A phenylalanine is the only aromatic residue in a mostly helical site on an HTH cro/C1-type domain-containing protein from Bacillota. That protein is the target here, and the binder is an antibody Fv. All the structures and outcomes that follow are computed predictions, and none is a laboratory measurement.

Target sequence: MIKKNTDIRKAAKDSGVFLWEIADKLGVSEPTVNRYLRKEMSDNQKAKFFAAIEQVKLEHQAETAND

Starting Fv: VH: QVQLPESGPRLVKPSETLSLTCSVSGESVITDNIAWTWIRQHPGKGLEWIGNIDNEGITNYSPSLKTRLTISIDTSKNQFYLRLNSATAADTAVYYCARAFYLKFSSGNTYYVIQVWGQGTTVTVSS VL: DIVMTQSPLSLPVTPGEPASISCRSSQSLVDSDDSGLLDWYLQKPGQSPQLLIYLNDIRSSGVPDRFSGSGSGTYFTLKISRVEAEDVGVYYCMQSLQLPLTFGQGTKVEIK

The two are predicted to dock like this:
Amino acid sequence: MIKKNTDIRKAAKDSGVFLWEIADKLGVSEPTVNRYLRKEMSDNQKAKFFAAIEQVKLEHQAETAND
Amino acid sequence: QVQLPESGPRLVKPSETLSLTCSVSGESVITDNIAWTWIRQHPGKGLEWIGNIDNEGITNYSPSLKTRLTISIDTSKNQFYLRLNSATAADTAVYYCARAFYLKFSSGNTYYVIQVWGQGTTVTVSS
Amino acid sequence: DIVMTQSPLSLPVTPGEPASISCRSSQSLVDSDDSGLLDWYLQKPGQSPQLLIYLNDIRSSGVPDRFSGSGSGTYFTLKISRVEAEDVGVYYCMQSLQLPLTFGQGTKVEIK
């Protein structure tokens, strides 16, 4: 019942970043992202997820500026 | 889109203070997990990290510059600043402001990645 | 301070051929498992540096898949599988394990 990786889930939600966008940055499938999120990840694995979220956030800002 | 134009005097006399401004557009300087960063590049040489300031005003300075260095932030102008006292010819460089994303590890270490760089401004320290 | 040493410092290349740049650190950059806290930047002629690879092996947005990073511990490699004319510039590694952040000396890649 307790969700794992709540820090990553919150960061993605607060940034408006979907799991499939994270999957795209990491070069994996969305089901693979869901699988990773079921167990508390190490600092290094979390860093890759947080950095992926940040990259997507920057891309969203660039898209908004061009629209 | 985040943009980081640097501005300030291009010529500084020895012993004077080198002062630069980075004007941040496209996001707030108080954005979480961003360390606003200064980096310089000496003529014909590589890159040197100078220091940073985060959204809470906490600063980190290169040990080699720490005694002369102040980095500050003005949230109302959405700008951050570099002040380097007692300038010498060795401070002649291209100065970049930059946006670094950071994460604090449970080990106590902090990871930084520099995602966006300004265009750079050349500062010459000469009589 | 962690010293970063790049090799080679000058790398003339023929377009279409592979290129490889190494980066050594004076201490391990692995904070946990096998990933290194090491990033690669490219400074094209007349431009600011741009992020190329972060966390050892993740390409930044818009970076072509001909670029790849690998390594662990104290030894890291950036590879370009087939060099193109637009790949010329100075490549820098940077460690992000501890402050002060430190860069390698740079590797100038140019068409011969």
């Amino acid at each position: 019942m307790i969700k794992k990786n709540t820090d990553i889930r919150k960061a993605a939600k607060d940034s408006g970043v979907f799991l499939w966008e994270i999957a795209d940055k990491l070069g994996v499938s969305e089901p693979t992202v869901n699988r990773y999120l079921r167990k508390e990840m190490s600092d290094n694995q979390k860093a890759k997820f947080f950095a992926a979220i940040e990259q997507v956030k920057l891309e969203h800002q660039a898209e908004t500026a061009n629209d | 889109q985040v943009q980081l134009p640097e501005s300030g005097p291009r010529l500084v006399k020895p012993s004077e203070t080198l002062s630069l401004t980075c004007s941040v557009s496209g996001e707030s300087v108080i954005t979480d997990n961003i360390a606003w960063t200064w980096i310089r590049q000496h003529p014909g040489k590589g890159l040197e990290w100078i220091g940073n300031i985060d959204n809470e005003g906490i600063t980190n300075y290169s040990p080699s510059l720490k005694t002369r260095l102040t980095i500050s932030i003005d949230t109302s102008k959405n700008q951050f600043y570099l002040r380097l006292n007692s300038a010498t010819a060795a401070d002649t460089a291209v100065y970049y402001c930059a946006r670094a994303f950071y994460l604090k590890f449970s080990s106590g270490n902090t990871y930084y990645v520099i995602q966006v760089w300004g265009q750079g401004t050349t500062v010459t320290v000469s009589s | 301070d962690i010293v970063m040493t790049q090799s080679p410092l000058s790398l003339p290349v023929t377009p279409g051929e592979p290129a490889s740049i190494s980066c050594r650190s004076s201490q391990s950059l692995v904070d946990s498992d096998d990933s290194g806290l090491l990033d690669w930047y490219l400074q094209k002629p007349g431009q600011s540096p741009q992020l190329l690879i972060y966390l050892n092996d993740i390409r930044s947005s818009g970076v072509p898949d001909r670029f790849s990073g690998s390594g662990s511990g104290t030894y890291f490699t950036l590879k370009i599988s087939r060099v193109e004319a637009e790949d010329v510039g100075v490549y820098y590694c940077m460690q992000s394990l501890q402050l002060p952040l430190t860069f390698g000396q740079g590797t100038k890649v140019e068409i011969k």

Binder residues are marked VH or VL, unmarked residues belong to the target, and numbering is sequential along each chain. Each mutant is made from the best design so far, called the template, and compared with it.

## Mutant 1: VL 37

Problem: Would VL p.Leu37Tyr, in CDR-L1, make the binder better?

Solution: Probably, yes. VL Leu37 has no lasting contact with the target, whereas tyrosine rests against Asn44 and hydrogen-bonds to its backbone. Its longer reach and hydroxyl group likely explain the gain. Nearby, VH Ser107 replaces VH Ser106 in hydrogen-bonding to Asp43, and VH Tyr111 meets Ala47. This mutant becomes the template.

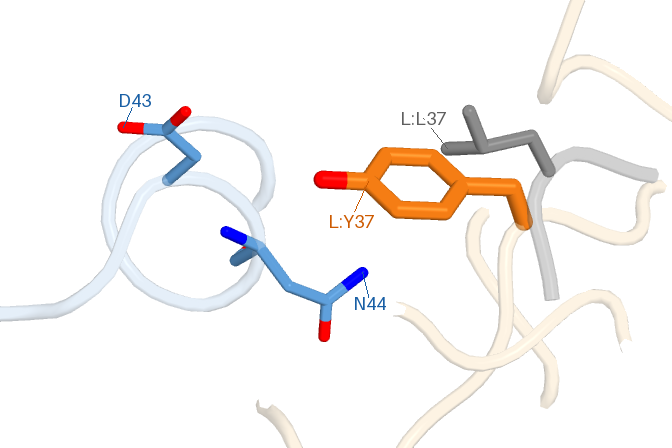
VL p.Leu37Tyr near Asp43 and Asn44, with the old side chain gray, the new one orange and target residues blue. Throughout, dashed lines are the polar contacts of just the one model drawn; only those that persist from model to model count as bonds in the text.

## Mutant 2: VH 105

Problem: Does VH p.Phe105Asn, in CDR-H3, weaken or strengthen the association with the target?

Solution: It is predicted to weaken it greatly. VH Phe105 lies against Asp43 and Ala47, but with asparagine the complex cannot be placed reliably, so there are no new contacts to read. A small polar amide may be a poor substitute for a nonpolar surface here.

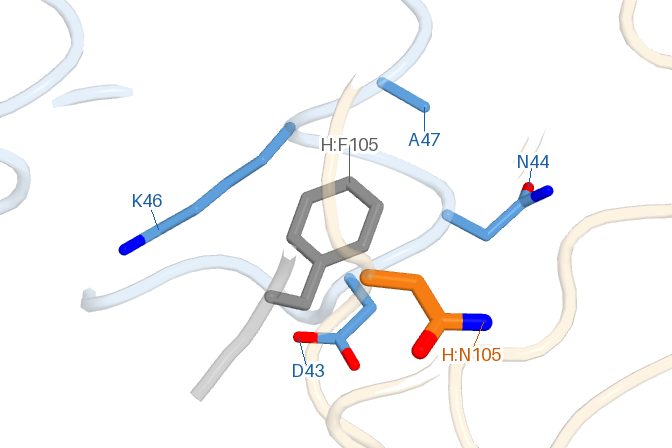
VH p.Phe105Asn laid onto the earlier design's pose, with Asp43, Asn44, Lys46 and Ala47.

## Mutant 3: VH 115

Problem: Does VH p.Gln115Met, in CDR-H3, undermine what the template already does well?

Solution: No, it is predicted to build on it substantially. VH Gln115 touches only Leu58, while methionine stretches along the helix across Ala51, Glu54, Gln55 and Leu58. VH Arg99 also regains contact with Leu58. A flexible, nonpolar side chain plausibly suits this surface, since even glutamate and glutamine offer carbon stems to lean on. This mutant is the new template.

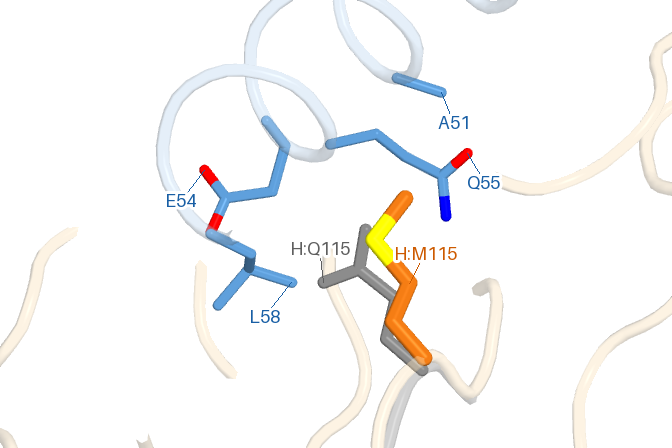
VH p.Gln115Met with Ala51, Glu54, Gln55 and Leu58.

## Mutant 4: VL 58

Problem: Would VL p.Ile58Val, in CDR-L2, make the binder better?

Solution: Probably not; it looks unchanged. Valine, one carbon smaller, keeps the contact with Lys48 but no longer reaches Leu26, and VL Ser61 drops a hydrogen bond to Gln55. Neither loss seems costly, and the template stays.

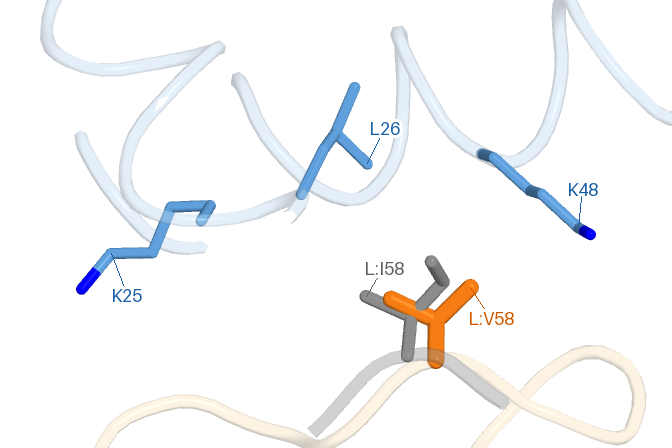
VL p.Ile58Val with Lys25, Leu26 and Lys48.

## Mutant 5: VH 101

Problem: Does VH p.Phe101Ile, in CDR-H3, weaken or strengthen the association?

Solution: It weakens it sharply, by prediction. VH Phe101 covers Phe50, Ala51 and Glu54. Isoleucine keeps Ala51 and Glu54 but loses Phe50, and VH Arg99 leaves Leu58 and comes near the like-charged Lys57. Being hydrophobic is apparently not enough, and the ring's breadth may be what counts.

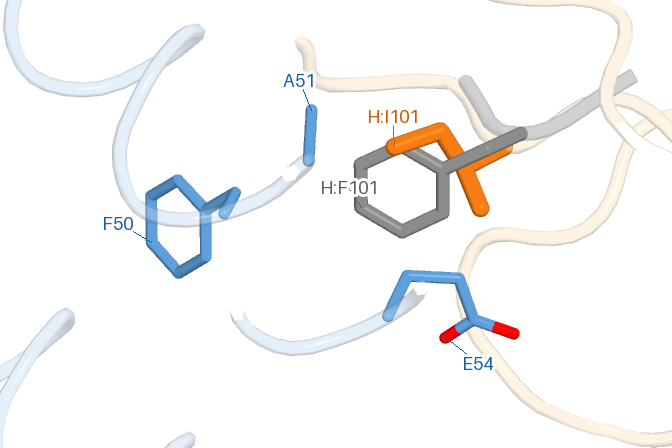
VH p.Phe101Ile with Phe50, Ala51 and Glu54.

## Mutant 6: VH 56

Problem: Does VH p.Glu56Ser, in CDR-H2, undermine the template's strengths?

Solution: No, it is expected to keep pace. Neither residue engages the target, which is probably why removing the negative charge matters little. The template is retained.

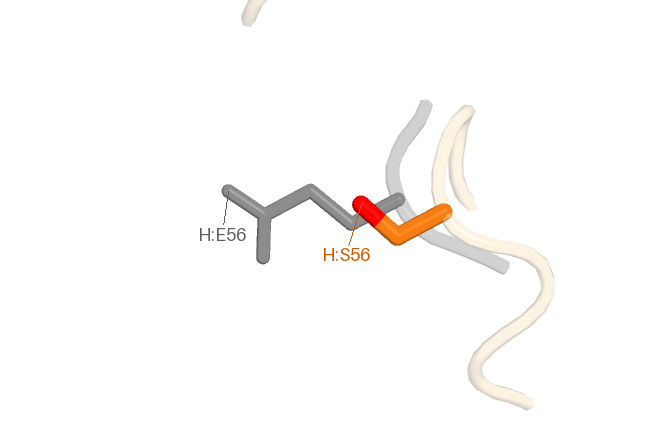
VH p.Glu56Ser, with no target residue close enough to draw.

## Mutant 7: VL 97

Problem: Would VL p.Leu97Ile, in CDR-L3, improve the binder?

Solution: Probably not; the prediction is about the same. Both isomers stay clear of the target. Elsewhere VH Val116 picks up a contact with Leu58, without evident benefit, and the substitution is not kept.

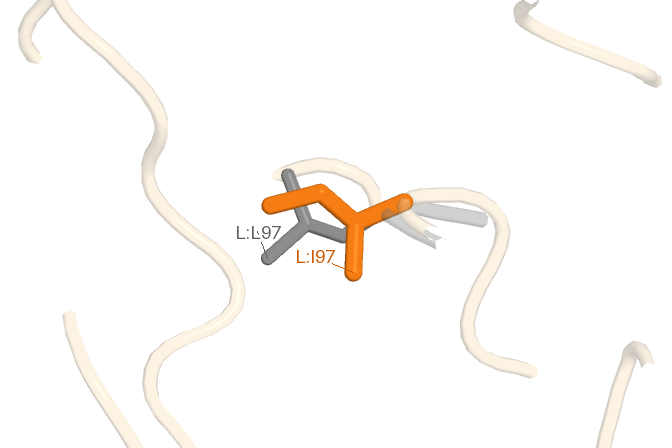
VL p.Leu97Ile, with no target residue within drawing range.

## Mutant 8: VH 101

Problem: Does VH p.Phe101Gln weaken or strengthen the association?

Solution: It is predicted to weaken it severely. Glutamine reaches Phe50 and Glu54 but misses Ala51. VH Leu103 shifts from Ala47 to Lys46 and VL Asp57 loses its salt bridge to Lys48, although VH Glu27 gains one to Lys57. Isoleucine and glutamine each cover only part of the patch, suggesting that the phenyl ring's value lies in spanning Phe50 and Ala51 together.

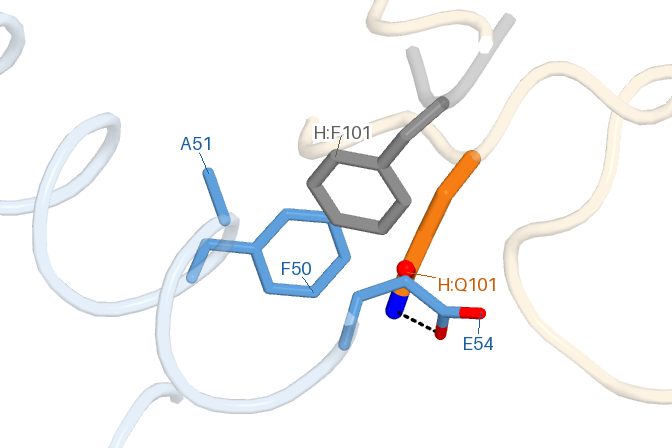
VH p.Phe101Gln with Phe50, Ala51 and Glu54.

## Mutant 9: VL 35

Problem: Does VL p.Ser35Arg, in CDR-L1, undermine what the template does well?

Solution: Yes, badly, according to the prediction. VL Ser35 hydrogen-bonds to Lys48 and, through its own backbone, to Asn44. Arginine merely leans on Asn44 and brings a positive charge close to Lys48. Lost hydrogen bonds and repulsion probably both contribute.

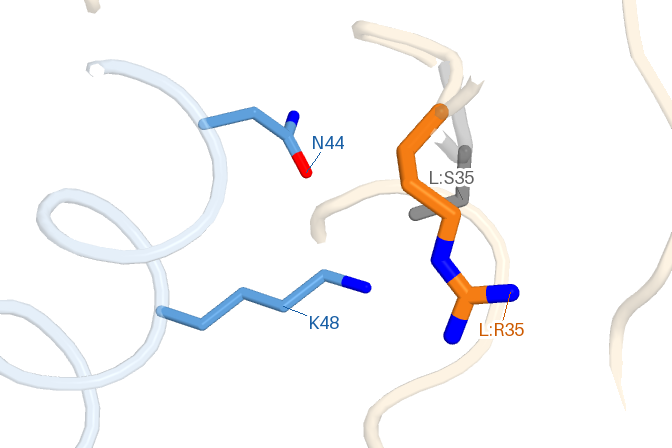
VL p.Ser35Arg with Asn44 and Lys48.

## Mutant 10: VL 34

Problem: Would VL p.Asp34Leu, in CDR-L1, make the binder better?

Solution: Probably not; it looks worse. VL Asp34 sits against Asn44, while leucine finds no stable partner. Next door, VL Ser35 gains contact with Asn44 but gives up its hydrogen bond to Lys48. This polar corner may have little to offer a greasy side chain.

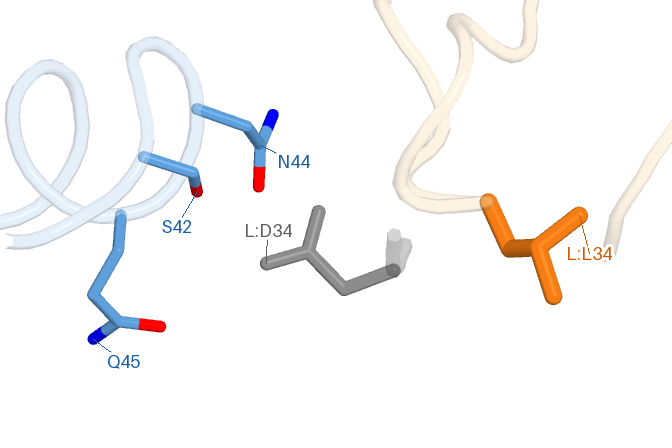
VL p.Asp34Leu with Ser42, Asn44 and Gln45.

## Mutant 11: VL 61

Problem: Does VL p.Ser61Val, in CDR-L2, weaken or strengthen the association?

Solution: The model has it weakening considerably. The hydroxyl of VL Ser61 hydrogen-bonds with Lys25, Gln55 and Glu59. Valine touches Gln55 and Glu59 and keeps the bond from its own backbone to Gln55, but its side chain cannot hydrogen-bond. Nonpolar contact seems a poor exchange for that network.

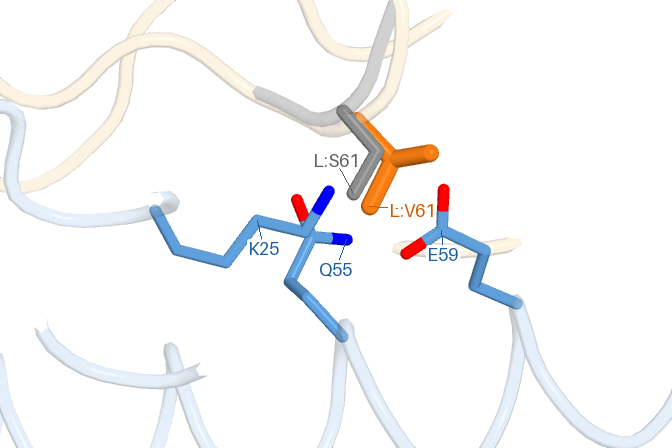
VL p.Ser61Val with Lys25, Gln55 and Glu59.

## Mutant 12: VH 105

Problem: Does VH p.Phe105Leu undermine the template's strengths?

Solution: No, it is predicted to build on them. Leucine gives up Ala47 but stays against Asp43. VH Ser106 now hydrogen-bonds to Asp43 through both side chain and backbone, and the backbone of VH Ser107 joins in. A smaller side chain may let the loop settle closer, provided it stays nonpolar, as the asparagine result suggests. This mutant becomes the template.

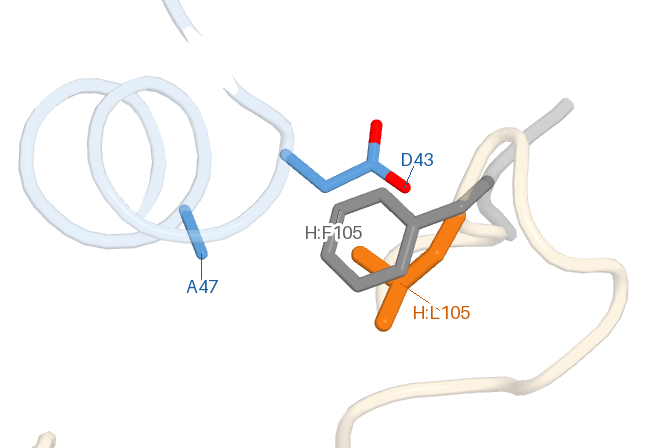
VH p.Phe105Leu with Asp43 and Ala47.

## Mutant 13: VL 54

Problem: Would VL p.Tyr54Gly, in the framework, make the binder better?

Solution: Probably not; it looks far worse. VL Tyr54 rests on Ala51, and glycine has no side chain to do so. VH Phe101 also loses Ala51, and VL Ile58 loses Leu26. The tyrosine may therefore support its neighbours as well as touch the target.

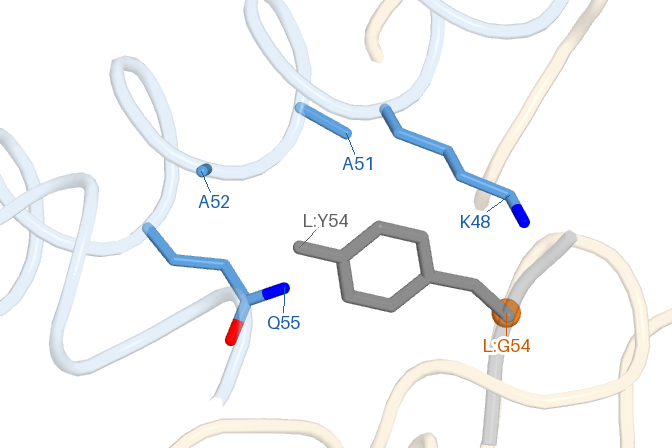
VL p.Tyr54Gly with Lys48, Ala51, Ala52 and Gln55.

## Mutant 14: VL 30

Problem: Does VL p.Val30Ser, in CDR-L1, weaken or strengthen the association?

Solution: It is predicted to do neither. Neither valine nor serine holds a contact with the target. The hydrogen bond from VL Asp33 to Ser42 disappears at little apparent cost, and the template stands.

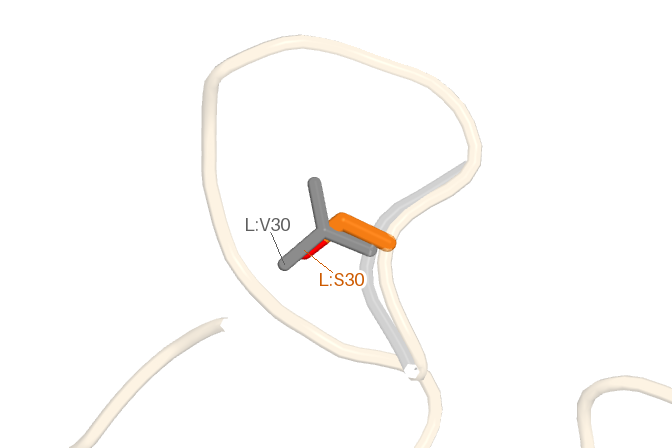
VL p.Val30Ser, with no target residue near enough to show.

## Mutant 15: VL 37

Problem: Does VL p.Tyr37His undermine what the template does well?

Solution: Yes, the predicted damage is large. Histidine loses both the tyrosine's contact with Asn44 and its hydrogen bond to that residue's backbone. Although aromatic and polar, histidine is shorter, and like the original leucine it probably cannot bridge the gap.

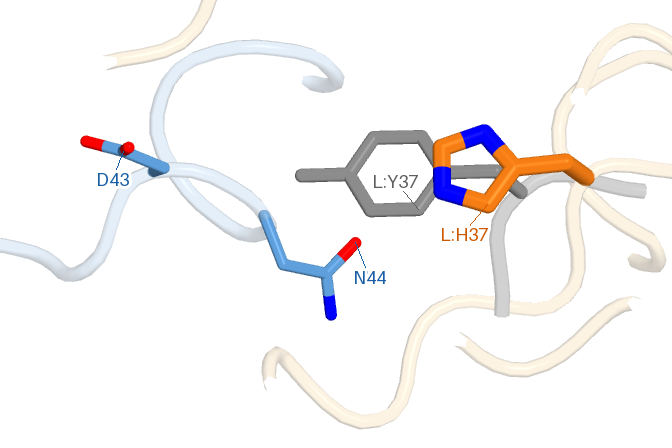
VL p.Tyr37His with Asp43 and Asn44.

## Mutant 16: VL 36

Problem: Would VL p.Gly36Arg, in CDR-L1, improve the binder?

Solution: Probably not; the prediction is much worse. VL Gly36 only grazes Asn44, and arginine establishes no contact of its own. VL Asp33 loses Ser42 and nears the like-charged Asp43, while VH Tyr111 leaves Ala47. The loop may need glycine's small size or flexibility, though the contacts do not settle this.

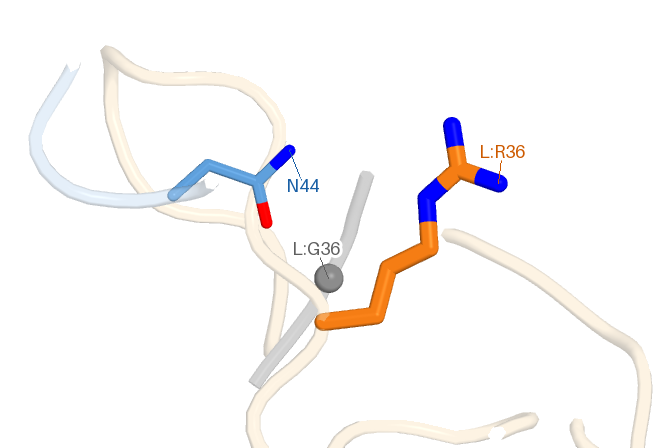
VL p.Gly36Arg with Asn44.

## Mutant 17: VH 29

Problem: Does VH p.Val29Ile, in CDR-H1, weaken or strengthen the association?

Solution: Neither, as modelled. The position stays off the target with either residue. Hydrogen bonds from the VH Ser107 backbone to Asp43 and from VL Asp33 to Ser42 lapse, without a clear net effect. The template is unchanged.

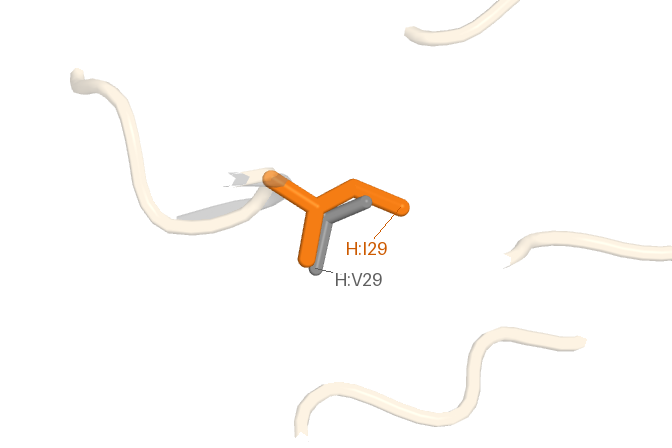
VH p.Val29Ile, with no target residue close enough to appear.

## Mutant 18: VL 57

Problem: Does VL p.Asp57Arg, in CDR-L2, undermine the template's strengths?

Solution: No, it is predicted to keep pace. The salt bridge to Lys48 is lost, but arginine lies against that lysine instead, and VL Tyr54 gains a hydrogen bond to the Ala52 backbone. These contacts may compensate, or the salt bridge may contribute little. The substitution is not carried forward.

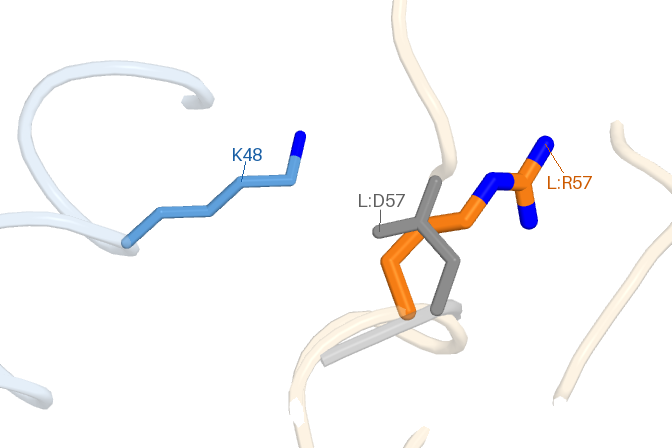
VL p.Asp57Arg with Lys48.

## The final design

The best design overall is mutant 12, which carries VL p.Leu37Tyr, VH p.Gln115Met and VH p.Phe105Leu. It is predicted to be far better than the starting Fv, and its interface is modelled with confidence.

Final Fv: VH: QVQLPESGPRLVKPSETLSLTCSVSGESVITDNIAWTWIRQHPGKGLEWIGNIDNEGITNYSPSLKTRLTISIDTSKNQFYLRLNSATAADTAVYYCARAFYLKLSSGNTYYVIMVWGQGTTVTVSS VL: DIVMTQSPLSLPVTPGEPASISCRSSQSLVDSDDSGYLDWYLQKPGQSPQLLIYLNDIRSSGVPDRFSGSGSGTYFTLKISRVEAEDVGVYYCMQSLQLPLTFGQGTKVEIK

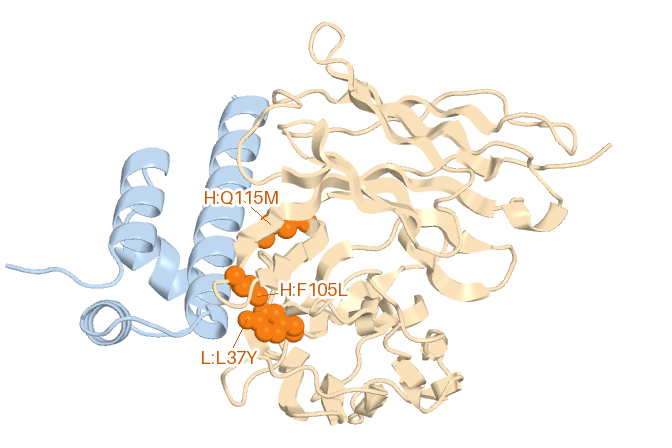
The final complex, with the target pale blue, the binder pale orange and side chains that differ from the start as orange spheres.

## What this target wants

Along the helix from Ala47 to Leu58, the predictions favor broad, largely nonpolar coverage: phenylalanine at VH 101 spanning Phe50 and Ala51, tyrosine at VL 54 on Ala51, and methionine at VH 115 extending to Leu58. At Asp43 they favor leucine at VH 105, beside serines that supply hydrogen bonds.

At the polar edges, they favor tyrosine at VL 37 to reach the Asn44 backbone, serine at VL 35 for Asn44 and Lys48, and serine at VL 61 for Lys25 and Gln55. VL 57 and VL 58 tolerate the changes tried, while the substitutions away from the interface bring no predicted gain.

The predictions argue against removing the rings at VH 101 and VL 54, shortening VL 37, placing asparagine at VH 105, putting arginine at VL 35 or VL 36, and replacing the polar residues at VL 34 or VL 61 with hydrophobic ones.